Mutating a minibinder against a nucleoside hydrolase domain protein

The target was an inosine/uridine-preferring nucleoside hydrolase domain-containing protein.

Target sequence: MFLIWLGGHSFLSKDNKEFNFKQDIQAVRTVFESKVKLTIIPCKNVASNLRTSIYELEHFLKGKSELCDYLCQRFYNDRIYGIKERRVIWDISVIAYMVNKEWFETEEISCPNINDDTSYETTENNHNITVVNYLNVDKIYKDLFKKLGEN

Starting binder sequence: HSSKKYLVLLIDVKTEDGYKIAPFVLIYDEDDDDDDDLELKTFPSSDSLKKSDDFLFLYDLLKKLLKNKKFKKEFIDFIKEN

In silico complex, binder last:
């Protein structure tokens, strides 16, 4: 069994504000304690680099397939951003990791302890986990747009 | 005995109750030689997650990608290598 987790803030942050409280803390502790093979793709400073614009999406995807039009329409319907603003497509990071790990740089760290306040506590005494610390935005989007446009 | 291989995706998703962890499980059956050899399951733990637009979009996106020959092959190859 192999786990990929898209989530959490960078381990450089003392507090993971995207992390939901009591129920999700216990789930994270269960995953860490299981010693299952785990790769983490942090949202902050890693996946957050996967920014694109509606102009880029339409240029490569519009009219190519129902899936491509669906993706463009999803971008249009997002009420948080103005239509001209660049936005992060977070979920692409997990898909891209499954497609080609060579677009990513990773480090092995001792699995951190997680405090009740959702902060990470570093240690050297636990099993290792894999953490992504870099992804190649241009290569990821180039391949994604090609595959989606070809059906 | 088990012919099945599992890949679990844990994805932080925005809900009306804050961010929640959405679990997705890809199940590859090595003994299944037809087009149904890769299955996607999810087990949302709360009603707020089940109703989340971001969760529903991601689930639908993953289902669509499993029907795409190129992505399906790459997902299977990844599962076999790990």

All structures and binding outcomes described here were computed, and none was measured.

Trial 1. The variant with V8M, F57S and L65I was predicted to perform on par with the starting design, which was retained. In the binder's first strand, M8 kept valine's backbone hydrogen bonds to target F2 and I4. In the second helix, S57 traded ring contacts with target Y70, L71 and R74 for a hydrogen bond to R74, while position 65 shifted from target I95 to L67. Gains and losses may have cancelled.

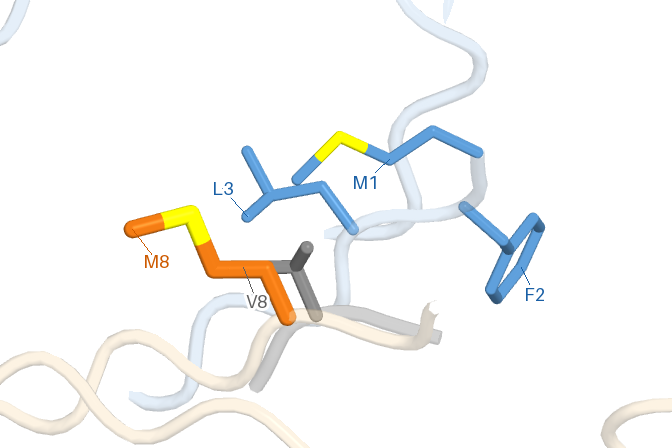
V8M beside target M1, F2 and L3, with the old side chain gray, the new one orange and target residues blue. The close-ups each come from a single predicted structure, whose polar contacts are dashed; the text goes by what most predictions agree on, which may be fewer bonds.

Trial 2. For L9F, L26I and F75N, the predicted outcome was a large loss of affinity. Binder L9 had rested against target I4, V94 and M98, F75 against target I95 and M98, and L26 had grazed that same methionine. The variant could not be placed reliably. Crowding at position 9 and a polar asparagine on a nonpolar surface were both plausible causes.

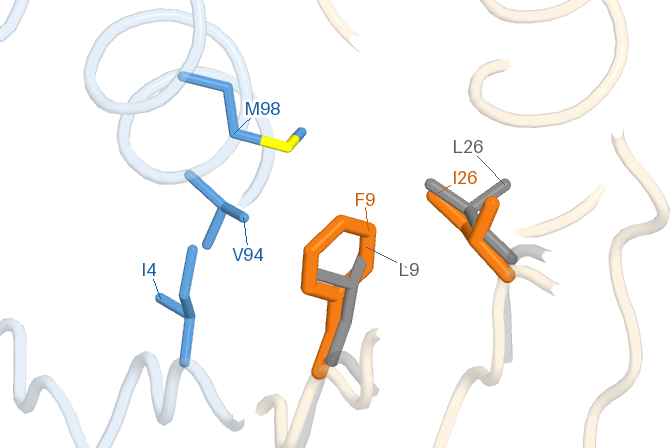
L9F and L26I with target I4, V94 and M98.

Trial 3. Combining Y6M, L9Y and D12V gave a binder modelled as severely impaired, with no dependable bound structure. All three lay in the first strand, where Y6 had only brushed the target. Valine could not reproduce D12's side-chain hydrogen bonding near target W5 and G8, and tyrosine put a bulky, partly polar ring in L9's nonpolar site. Either might have hurt.

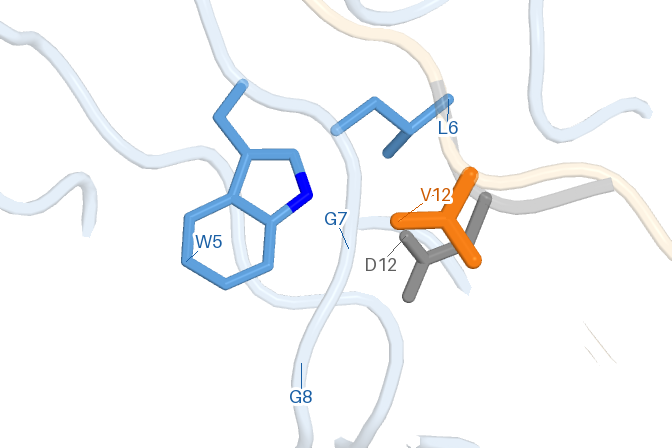
D12V, overlaid on the earlier design's pose, with target W5, L6, G7 and G8.

Trial 4. The F78L variant was expected to bind about as well as the start and was not kept. In the binder's third helix, F78 had reached target F2, I4, Y97, M98 and K101. Leucine held only F2 and M98, while binder L61 picked up target L71 and I95. A medium-sized hydrophobic residue apparently sufficed, perhaps helped by these adjustments.

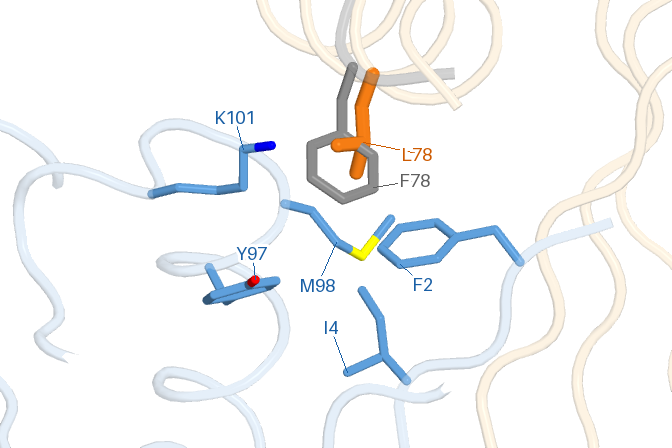
F78L with target F2, I4, Y97, M98 and K101.

Trial 5. When K64F was introduced, the modelled complex was tighter, and this became the best design so far. Both side chains lay against target L67 and Y70 from the second helix, but an uncharged ring probably suited these leucine and tyrosine surfaces better than a flexible, charged lysine. Binder L61 also gained contact with target I95.

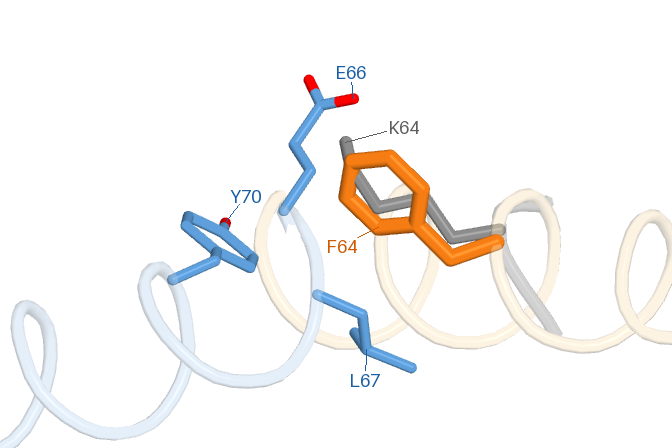
K64F with target E66, L67 and Y70.

Trial 6. The F78A variant was predicted to perform far worse than the best design so far. Alanine retained only target M98, and binder F71 lost target V99. Unlike leucine, a lone methyl group did not reach target F2, and it probably left too much of this hydrophobic patch uncovered.

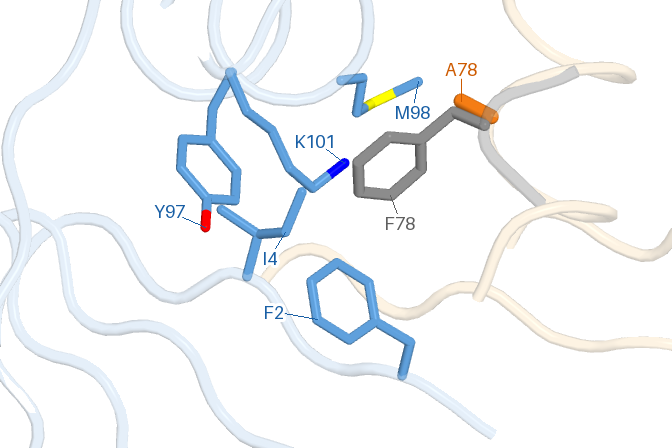
F78A with target F2, I4, Y97, M98 and K101.

Trial 7. For F75Y, the computed outcome was a loss of affinity. This third-helix position kept target M98 but lost I95, and the salt bridge from binder K70 to target E150 disappeared. Tyrosine adds only a hydroxyl, which suggested that a polar tip fitted this nonpolar site poorly.

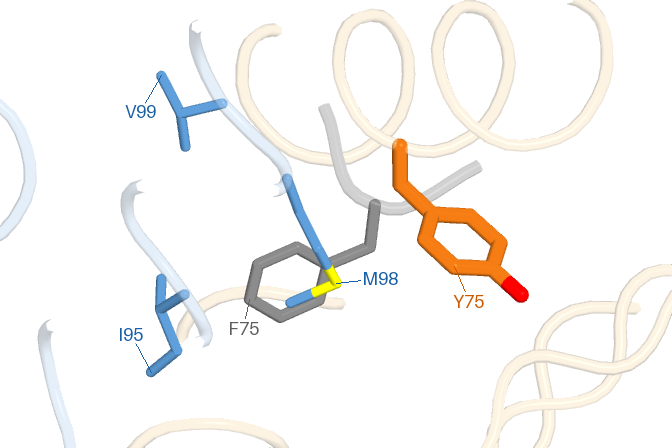
F75Y with target I95, M98 and V99.

Trial 8. F71M yielded a binder predicted to be impaired. From the third helix, the ring had spanned target I95, V99, L144, K147 and L148, whereas methionine touched only K147. With these neighbours, the slimmer, more flexible chain apparently failed to settle against the hydrophobic residues.

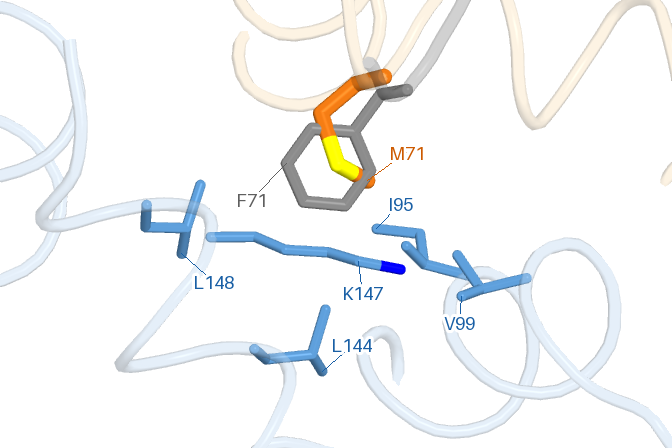
F71M with target I95, V99, L144, K147 and L148.

Trial 9. The variant with G18H, F57Q and N82M was expected to bind worse. Binder loop residue H18 reached target E18, but Q57 gave up target Y70 and L71, and M82 lost asparagine's hydrogen bond to target K101. The salt bridge between binder D54 and target R74 also went. These losses probably outweighed the gain, though no single mutation could be blamed.

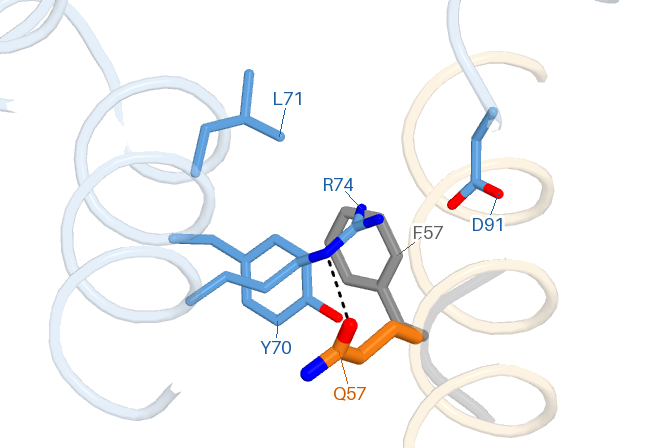
F57Q with target Y70, L71, R74 and D91.

Trial 10. With Y6E, L7V and L58F, the predicted complex was tighter, and all three were carried forward. Binder position 6 exchanged a backbone hydrogen bond to target F2 for contact with M1, and V7 kept target F2 and I4 while releasing M98, which binder L26 now met. In the second helix, F58 added target I95 to leucine's contact with target D91. The ring's wider coverage may have helped, but it was not tested alone.

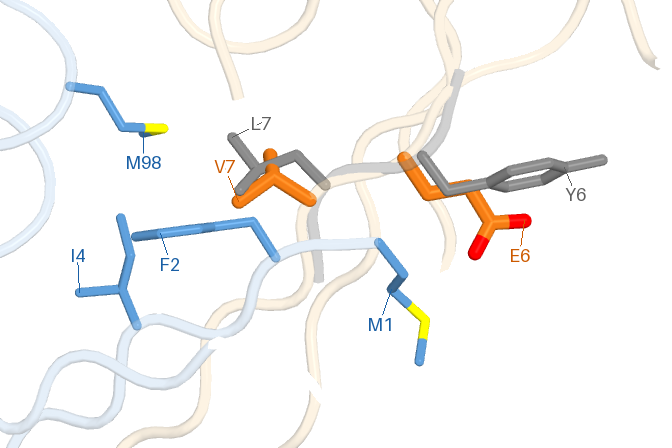
L7V and Y6E with target M1, F2, I4 and M98.

Trial 11. The E39T variant was predicted to match the best design so far and was set aside. Neither residue at this third-strand position made lasting contact with the target, which probably explained why removing the charge mattered little.

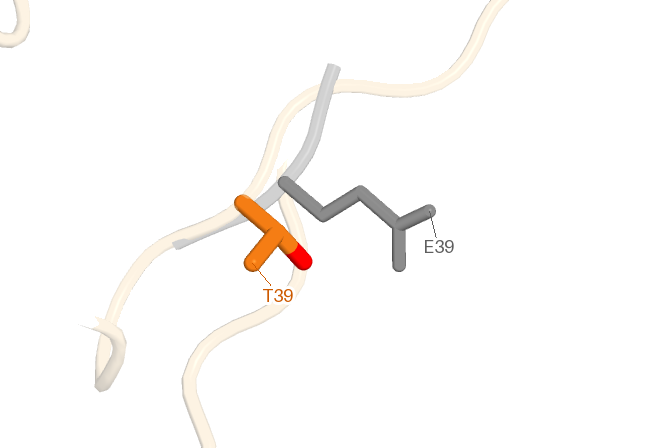
E39T, with no target residue near enough to draw.

Trial 12. For Y19D, I21V and F78D, the prediction was reduced affinity. In the binder's second strand, D19 met target N20, while the shorter V21 nearly let go of target W5 and D24. D78 lost target F2, I4 and Y97 but kept M98 and formed a salt bridge with K101. That pairing may have offset only part of the lost hydrophobic contact.

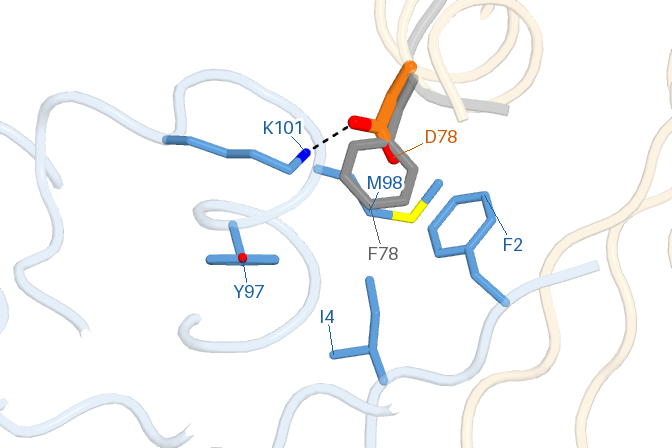
F78D with target F2, I4, Y97, M98 and K101.

Trial 13. Together, L9W, K20F and D54L produced a binder modelled as greatly impaired. W9 still touched target I4, V94 and M98, but nearby binder V7 lost target F2 and I4, as though the large ring had disturbed the strand. L54 forfeited the salt bridge to target R74, while position 20 stayed marginal. Crowding at position 9 was again a suspect, although never isolated.

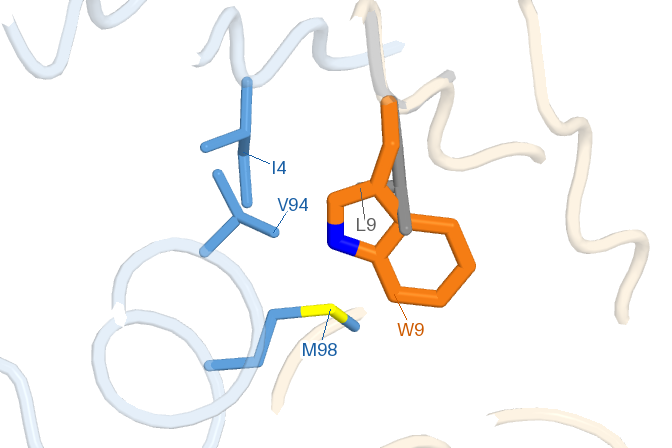
L9W with target I4, V94 and M98.

Trial 14. The variant with S2P, I21P and E39T was expected to bind about as well as the best design so far and was not adopted. Binder positions 2 and 39 had no persistent target partners. P21 kept target W5 and lost D24, suggesting that the latter contact was dispensable here.

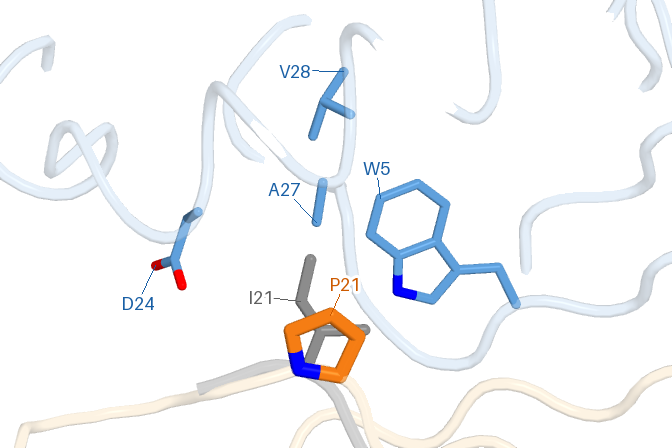
I21P with target W5, D24, A27 and V28.

Trial 15. When D12P, F71M and F75I were introduced, the computed complex was tighter, making this the best design so far. P12 lay against target L6, giving up hydrogen bonds to target W5, L6 and G8. I75 kept only target M98, while M71 held target I95, V99 and K147, more than it had in trial 8. Elsewhere, binder E6 gained a backbone hydrogen bond to target F2, I11 reached target D91, and F57 reached target L67. The contacts did not clearly explain the improvement. Proline may have stiffened the strand, or isoleucine may have made room for methionine.

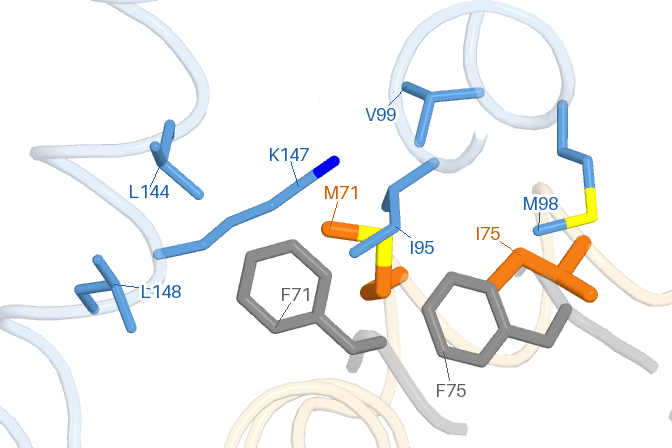
F71M and F75I with target I95, M98, V99, L144, K147 and L148.

Trial 16. The I11V variant was predicted to perform on par with the best design so far, so isoleucine stayed. The shorter first-strand side chain kept target D91, but both it and binder F58 lost target V94. Those contacts seemed to contribute little.

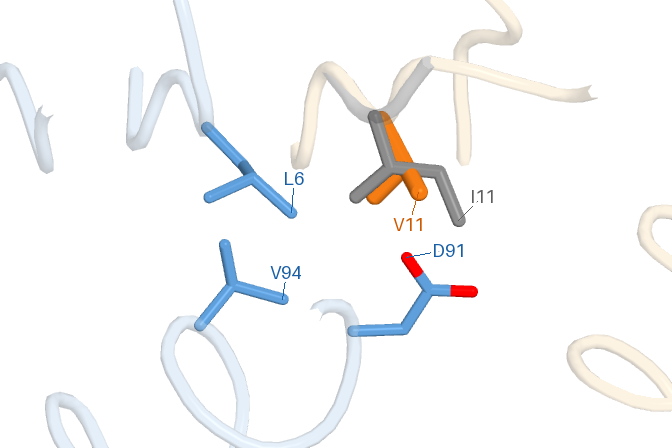
I11V with target L6, D91 and V94.

The best design overall came from trial 15 and carried Y6E, L7V, D12P, L58F, K64F, F71M and F75I. It was predicted to bind far better than the start, with a confidently modelled interface.

Final binder sequence: HSSKKEVVLLIPVKTEDGYKIAPFVLIYDEDDDDDDDLELKTFPSSDSLKKSDDFLFFYDLLKFLLKNKKMKKEIIDFIKEN

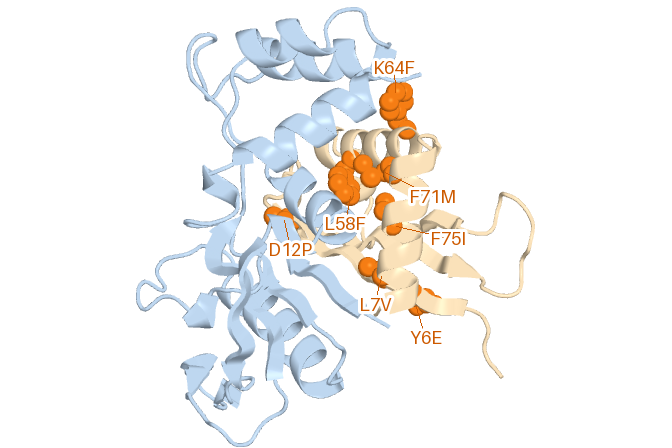
The whole final complex, with the target pale blue, the binder pale orange and side chains that differ from the start as orange spheres.

Against this target, the predictions favored a paired strand supported by two largely hydrophobic helix faces. Binder positions 6, 8 and 10 made backbone hydrogen bonds to target F2, I4 and L6, while leucine at position 9 fitted among target I4, V94 and M98. In the second helix, the favored design had phenylalanine at 57, 58 and 64, covering the target surface around L67, Y70 and I95, and aspartate at 54 opposite target R74. Only K64F was shown to improve the prediction by itself. The third helix did best with nonpolar residues at 71 and 75 and a substantial hydrophobic one, phenylalanine or leucine, at 78.

The predictions disfavored alanine at binder position 78 and tyrosine at 75. Aromatic residues at 9, asparagine at 75 and aspartate at 78 also looked worth avoiding, though they appeared only alongside other mutations. Methionine at 71 was disfavored alone yet accepted with P12 and I75, so the choice there depended on the rest of the binder.